# Mutations in an antibody Fv designed against a bacterial DUF86 domain-containing protein

Target, the DUF86 domain-containing protein: MEKLSECLTKLEPLKTKSFDDFEQDPYLRDIVERNLEVAAQCCIDIANRVISIEDLEKPEDYYSAFITLGQAGILPLKFARSFAGIAGFRNILVHEYIQIDWHEVYRNLHRLDDFYHFADCIKAWMKK

Starting Fv, with heavy (H:) and light (L:) chains each numbered sequentially: VH: QVQLQESGPGLVKPSQTLSLTCSFSGFSDLNDYPRSGWIRQPSGKGLEWLAYISLKDVAIYNPSLKSRLTISKDTSKNQVSLKITSVTAADTAVYFCARLRYYSFDYWGQGTLVTVSS VL: DIQMTQSTSSLSASVGDRVTITCRASQRIDDYVAWYQQKPGKAVKLLIYYVDTLQSGVPSRFSGSGSGTDYTLTISSLQQEDFATYFCQQYDLTLYTFGQGTKLEIK

Structure prediction before any mutation:
């Protein structure tokens, strides 16, 4: 949770940059990409931890981890299905390869409320 | 228990600056004090989003009005303020402050009417 | 820029009816869509966010659906207190855009 919050705090001011600014500044692209990657990994790690604590069925992959939380009622199901897409996004960011779609990175910079929503659901689950 | 209340001048003359304040209560700590923003509604018309400001002072404005808008906050007073410069009759509206969460506005104030008239 | 169009400005129905209010985006959007209820003299009330997630305290007769460009708010059995104006709202790339509203009048 604390590491996720640190990433989101770093990302928030960068939302004021236009796509043109983003496209023309490799340093800006690297900062955004790295913090989105770490934020996504934090959410994956939290999801797997919650699954273990609740003794839920072990998911086949990171995408399925969020679906499992949705089916257990810890996340709203439609949100869980939408948010599970960060597993695919994170895999693109961490794997050795080709071209990163910087349009998709920029779109994820403008979806930070998904991370806040995930965190709020986890906080609500922790109070039970 | 989150409560929002707008305060404003009621009447403003054309070309002047309109200043609005939103007071928040019911937050448990700063982590529960998310983004807050302003929406307006001219009489008999739809809703128009104006701006929001985050905990880290990140301000985002409606592009059509950006040159005339300034949003700021005073965390010590739990207040968010909006200024609109060079007002005209087109700025006559009910002004709402609201809490922004999950890409939506989950709690609204009652609204304050501002009339721009000579 | 994205526009949200509510093609019906006014709709009349009777208590007990199933009512559907539609909102169309000018282009394909993500599922960051919300619905609001506005009554004269009352604060605006969030009903639904994320297309179909019911806000706490909102009666279960309200539901939402849709994807892509077409989104709907449904009231399964209309009650007397549901007389109001209903707005959709979307988010995309820092912009929040509201539909122009649909006034629901009860016969």
């Amino acid at each position: 949770m604390e590491k996720l919050s640190e990433c989101l705090t770093k990302l928030e001011p960068l939302k004021t940059k236009s796509f043109d600014d983003f496209e023309q500044d490799p340093y800006l692209r690297d900062i955004v990409e790295r913090n989105l990657e770490v934020a996504a990994q934090c959410c994956i790690d939290i999801a797997n931890r919650v699954i273990s604590i609740e003794d839920l069925e072990k998911p086949e992959d990171y995408y399925s981890a969020f679906i499992t939380l949705g089916q257990a009622g810890i996340l709203p199901l439609k949100f869980a299905r939408s948010f599970a897409g960060i597993a695919g996004f994170r895999n693109i960011l961490v794997h050795e390869y080709i071209q990163i779609d910087w349009h998709e990175v920029y779109r994820n910079l403008h979806r930070l409320d998904d991370f806040y929503h995930f965190a709020d659901c986890i906080k609500a689950w922790m109070k039970k | 228990q989150v409560q929002l209340q707008e305060s404003g001048p009621g009447l403003v003359k054309p070309s002047q600056t309109l200043s609005l304040t939103c007071s928040f209560s019911g937050f448990s700590d700063l982590n529960d004090y998310p983004r807050s923003g302003w929406i307006r509604q001219p009489s008999g018309k739809g809703l128009e989003w104006l701006a929001y400001i985050s905990l880290k002072d990140v301000a985002i404005y409606n592009p059509s009005l950006k040159s005339r808008l300034t949003i700021s906050k005073d965390t010590s007073k739990n207040q968010v303020s909006l200024k609109i410069t060079s007002v005209t009759a087109a700025d006559t509206a009910v002004y709402f402050c609201a809490r922004l969460r999950y890409y939506s506005f989950d709690y609204w104030g009652q609204g304050t009417l501002v009339t721009v008239s000579s | 820029d994205i526009q949200m169009t509510q093609s019906t400005s006014s709709l009349s129905a009777s208590v007990g009816d199933r009512v559907t209010i539609t909102c169309r985006a000018s282009q394909r959007i993500d599922d960051y869509v919300a619905w609001y209820q506005q009554k004269p003299g009352k604060a605006v009330k969030l009903l639904i966010y994320y297309v179909d997630t019911l806000q706490s305290g909102v009666p279960s007769r309200f539901s939402g659906s849709g994807s892509g460009t077409d989104y709907t708010l449904t009231i399964s059995s209309l009650q007397q207190e549901d007389f109001a104006t209903y707005f959709c709202q979307q988010y995309d790339l820092t912009l929040y855009t509201f539909g122009q509203g649909t006034k629901l009048e009860i016969k």

Every structure and effect described here is computed, and none has been confirmed by experiment.

## H:R35F, H:K56R and L:V51I

Together, H:R35F, H:K56R and L:V51I likely disfavor complex formation strongly. In the starting design, H:Arg35 in CDR-H1 forms salt bridges with target Glu12 and Asp113, which phenylalanine cannot make. The other mutations are conservative, affecting H:Lys56, which rests against target Thr9, and L:Val51, which meets target Lys78. The lost charge is a plausible cause, but the variant yields no reliable model of the complex and the mutations cannot be separated.

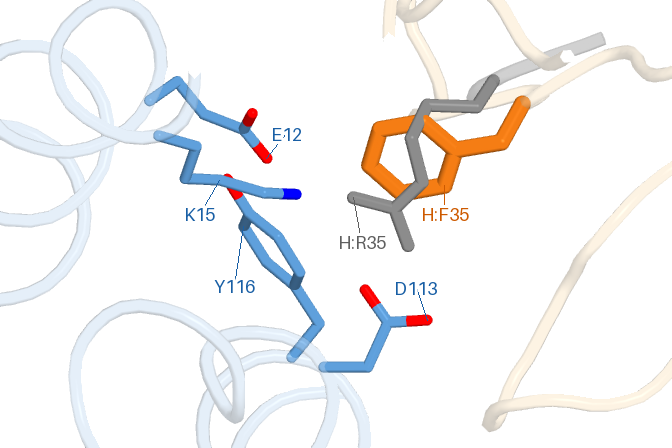
H:R35F near target Glu12, Lys15 and Asp113, with the old side chain gray, the new one orange and target residues blue. Here and below, any dashes link polar atoms that lie close in one sampled model; the description keeps to bonds found in a majority of the models.

## H:Y103R and L:D92E

Incorporating H:Y103R and L:D92E is predicted to reduce affinity sharply. H:Tyr103 in CDR-H3 lies against target Arg111, Asp113 and Asp114 and hydrogen-bonds to their backbone, while L:Asp92 in CDR-L3 pairs with target Arg107. The new side chains cannot be placed with confidence. Since glutamate preserves the charge, losing the closely fitted tyrosine seems the likelier problem.

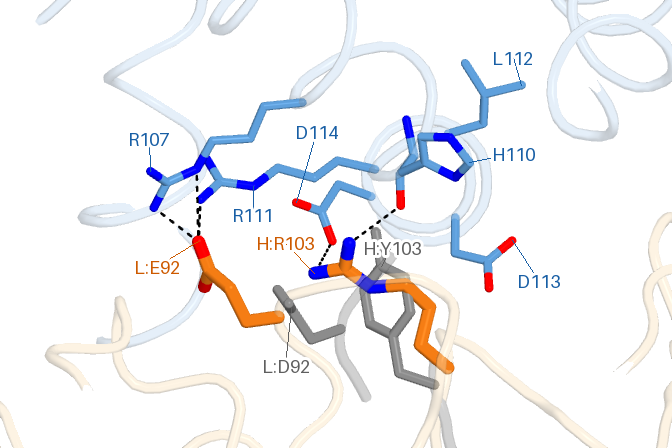
H:Y103R and L:D92E with target Arg107, Arg111, Asp113 and Asp114.

## H:Y102T

With H:Y102T in CDR-H3, predicted binding holds about steady. Threonine retains the backbone hydrogen bond to target Asp113 and the packing against His117, but gives up the tyrosine's contacts with Asp120. Elsewhere, H:Tyr33 gains a hydrogen bond to target Ser5. The ring appears dispensable, though the mutation is not carried forward.

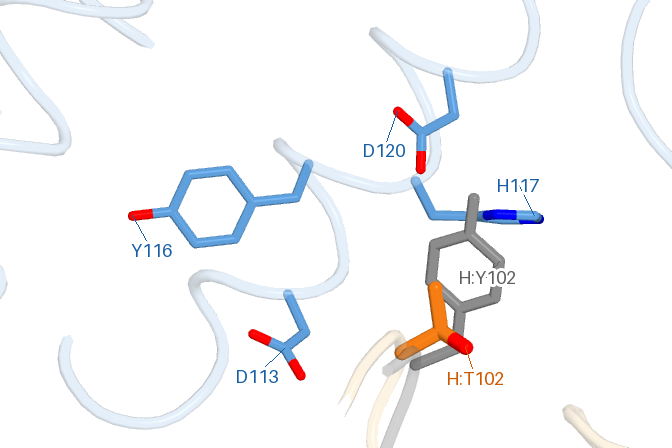
H:Y102T with target Asp113, His117 and Asp120.

## H:Y102Q, H:Y103H and L:D31E

The computed effect of H:Y102Q, H:Y103H and L:D31E on binding is highly unfavorable. Both CDR-H3 tyrosines along the target helix are replaced, and the CDR-L1 acid that pairs with target Lys78 is lengthened. No dependable structure emerges, but a second large loss involving H:Tyr103 suggests that this residue matters.

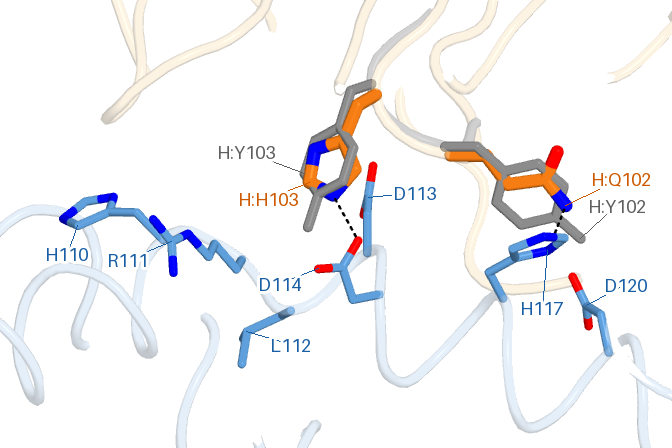
H:Y102Q and H:Y103H with target Arg111, Asp113, Asp114, His117 and Asp120.

## H:Y102R

Evaluated alone, H:Y102R hurts modelled binding severely. Arginine might seem a natural partner for target Asp120, to which the tyrosine hydrogen-bonds, yet the complex can no longer be modelled confidently. H:Arg101 already pairs with that aspartate, so a second long cation may be hard to accommodate.

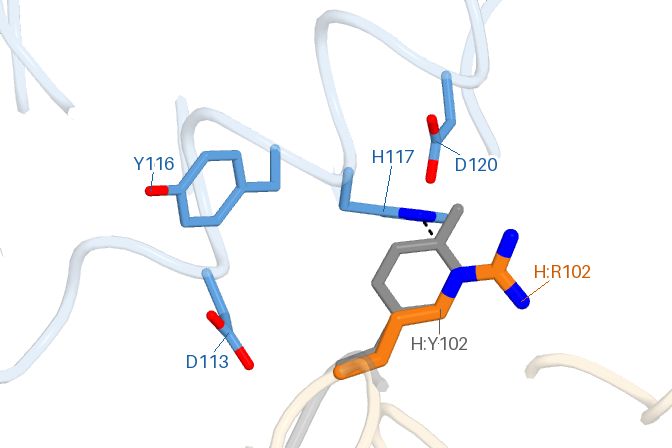
H:Y102R with target Asp113, His117 and Asp120.

## L:Y50N

L:Y50N likely leaves complex formation about unaffected. The CDR-L2 tyrosine leans on target Phe79, whereas the shorter asparagine makes no lasting contact. This aromatic pairing seems to contribute little, and the starting design remains the best design so far.

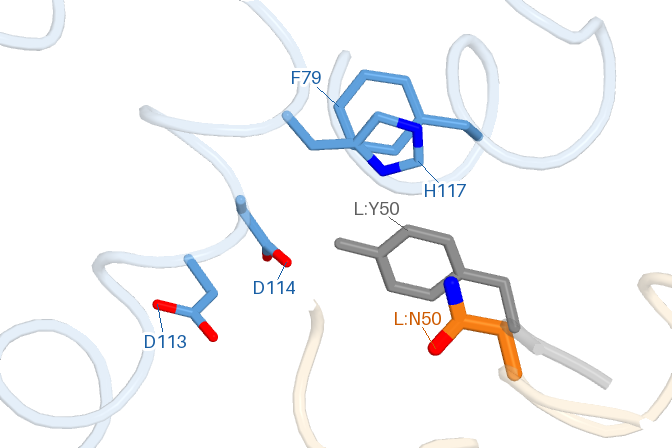
L:Y50N with target Phe79, Asp114 and His117.

## H:V58I and L:L93Y

Incorporating H:V58I and L:L93Y is not expected to alter affinity appreciably. In CDR-H2, isoleucine covers target Glu12 and Pro13 as valine does. In CDR-L3, tyrosine keeps the leucine's contacts with target Arg107 and His110, reaches Tyr106 and adds a backbone hydrogen bond to His110. H:Ile60 also meets target Lys15. The extra contacts bring no evident gain, and neither mutation is kept from this variant.

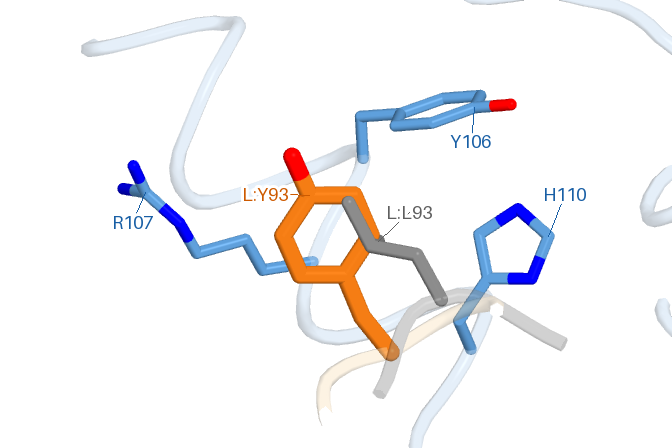
L:L93Y with target Tyr106, Arg107 and His110.

## L:Y32V and L:Y50T

With L:Y32V and L:Y50T in the binder, predicted binding stays roughly level. L:Tyr32 in CDR-L1 sits against target Arg111 and hydrogen-bonds to Asp114, while valine only grazes Arg111. L:Thr50 loses touch with target Phe79.

The contacts of H:Arg35 with target Glu12 and of L:Val51 with Lys78 also lapse, although a new hydrogen bond from H:Tyr103 to Arg111 may compensate. Both light-chain tyrosines appear replaceable, but they stay in the best design so far.

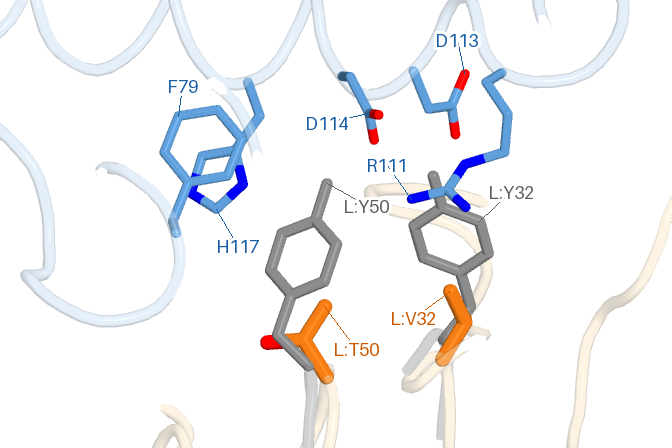
L:Y32V and L:Y50T with target Phe79, Arg111 and Asp114.

## L:T94N

The predicted effect of L:T94N on binding is favorable. Threonine at this CDR-L3 position simply touches target His110. Asparagine keeps that contact and adds a hydrogen bond, probably because its amide reaches farther than the hydroxyl. The gain comes despite loss of the salt bridge between H:Arg35 and target Glu12, and the mutation is carried forward.

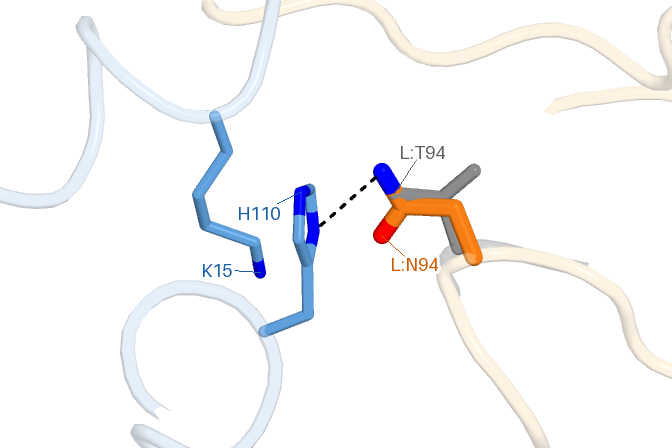
L:T94N with target Lys15 and His110.

## H:S54D, H:V58I and L:D52E

Evaluated together, H:S54D, H:V58I and L:D52E help modelled binding. In CDR-L2, the longer glutamate still lies against target Lys78 and now hydrogen-bonds to its backbone. Framework L:Gly66 gains a backbone hydrogen bond to the same lysine.

In CDR-H2, H:Ile58 retains the valine's contacts, while H:Asp54 replaces an unengaged serine and sits near target Glu12, a normally repulsive arrangement. The bonds to Lys78 offer the simplest explanation, though no mutation is isolated. All three join the best design so far.

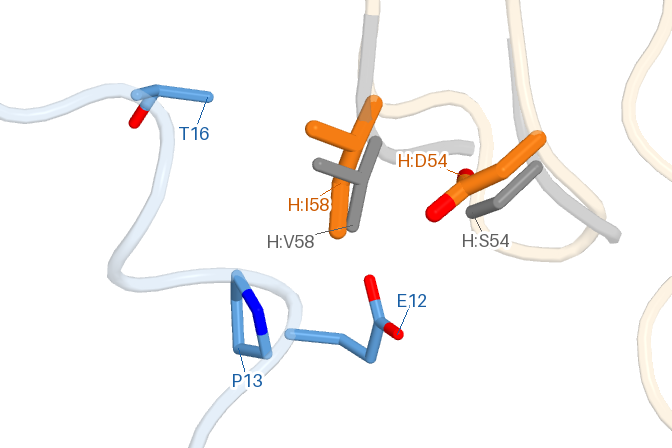
H:S54D and H:V58I with target Glu12, Pro13 and Thr16.

## H:S36L and H:I60F

H:S36L combined with H:I60F likely favors complex formation. H:Ile60 in CDR-H2 touches target Thr16, and the broader phenylalanine spans both Thr16 and Lys15, perhaps using the lysine's hydrocarbon stem. Neither serine nor leucine at H:36 in CDR-H1 engages the target steadily, so any contribution there is presumably indirect. Both mutations are kept, with their shares unresolved.

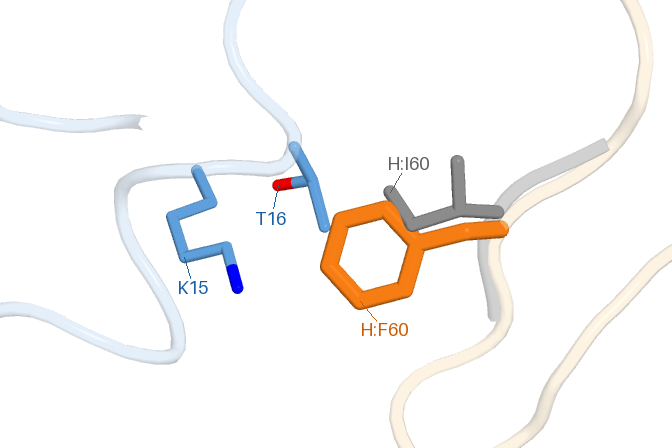
H:I60F with target Lys15 and Thr16.

## H:Y102D, L:D30E and L:Y91R

Incorporating H:Y102D, L:D30E and L:Y91R is predicted to reduce affinity greatly. H:Asp102 hydrogen-bonds to target His117, but loses the tyrosine's contacts with Tyr116 and Asp120 and brings negative charge close to Asp113 and Asp120. L:Glu30 preserves the salt bridges to target Arg107 and Arg111, and L:Arg91 still bonds to the His110 backbone.

Repulsion at H:102 is the leading suspect, although H:Phe60 also slips off target Thr16, and L:Leu93 off Tyr106.

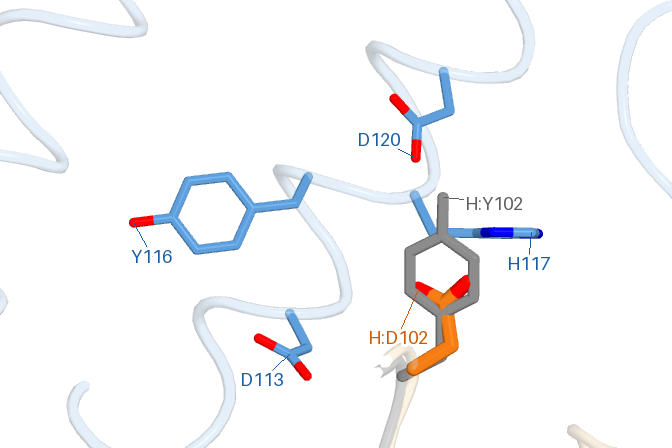
H:Y102D with target Asp113, Tyr116, His117 and Asp120.

## H:Y102H, L:E52V and L:D92Y

With H:Y102H, L:E52V and L:D92Y, predicted binding worsens drastically. H:His102 touches target His117 but lacks the hydrogen bonds to Asp113 and Asp120. L:Val52 loses the bond to the target's Lys78 backbone, and L:Tyr92 forfeits the salt bridge to Arg107.

L:Asp30 also loses its salt bridge to target Arg111, and L:Tyr50 its hydrogen bond to Asp114, while L:Tyr32 gains one to Arg111. The accumulated polar losses probably explain the decline.

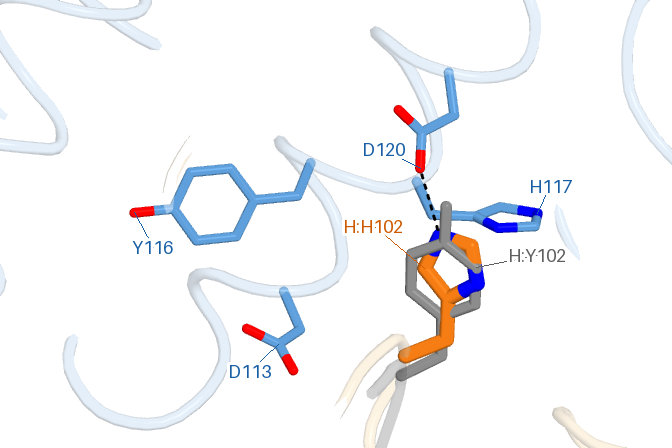
H:Y102H with target Asp113, His117 and Asp120.

## H:R35N

The computed effect of H:R35N on binding is unfavorable. In the best design so far, the arginine again bridges target Glu12 and Asp113. The short, neutral asparagine holds neither, and H:Tyr102 loses contact with target Tyr116. Pairing with these acids evidently outweighs any repulsion from nearby target Lys15, and arginine stays.

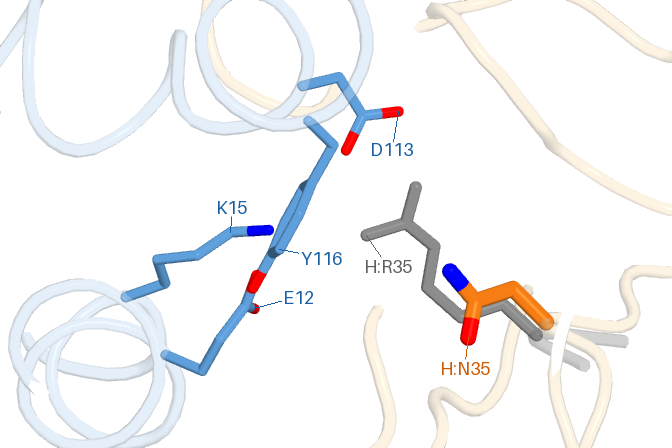
H:R35N with target Glu12, Lys15, Asp113 and Tyr116.

## The final design and what the predictions favor

The best design overall carries H:S36L, H:S54D, H:V58I, H:I60F, L:D52E and L:T94N: VH: QVQLQESGPGLVKPSQTLSLTCSFSGFSDLNDYPRLGWIRQPSGKGLEWLAYIDLKDIAFYNPSLKSRLTISKDTSKNQVSLKITSVTAADTAVYFCARLRYYSFDYWGQGTLVTVSS VL: DIQMTQSTSSLSASVGDRVTITCRASQRIDDYVAWYQQKPGKAVKLLIYYVETLQSGVPSRFSGSGSGTDYTLTISSLQQEDFATYFCQQYDLNLYTFGQGTKLEIK

Its predicted binding is far better than that of the starting design, and its interface is modelled with moderate confidence.

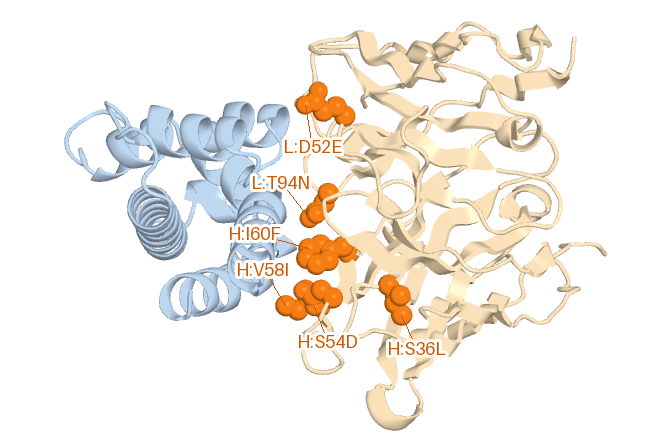
The final complex, with the target pale blue, the binder pale orange and side chains that differ from the start as orange spheres.

The predictions favor a binder that complements the target's charges. Arginines at H:35 and H:101 meet the acidic Glu12, Asp113 and Asp120, while acids at L:30, L:31 and L:92 meet Lys78, Arg107 and Arg111. Tyrosine at H:103 appears to anchor the target helix, though it is never mutated alone.

Around this core, the models favor asparagine at L:94 for hydrogen bonding to target His110. Glutamate at L:52 beside Lys78 and phenylalanine at H:60 over Lys15 and Thr16 are supported only as parts of combinations. L:32 and L:50 tolerate smaller side chains in the starting design, and H:102 accepts threonine in place of tyrosine. The predictions argue against arginine and probably aspartate at H:102, against removing the charge at H:35, and against giving up several polar contacts at once.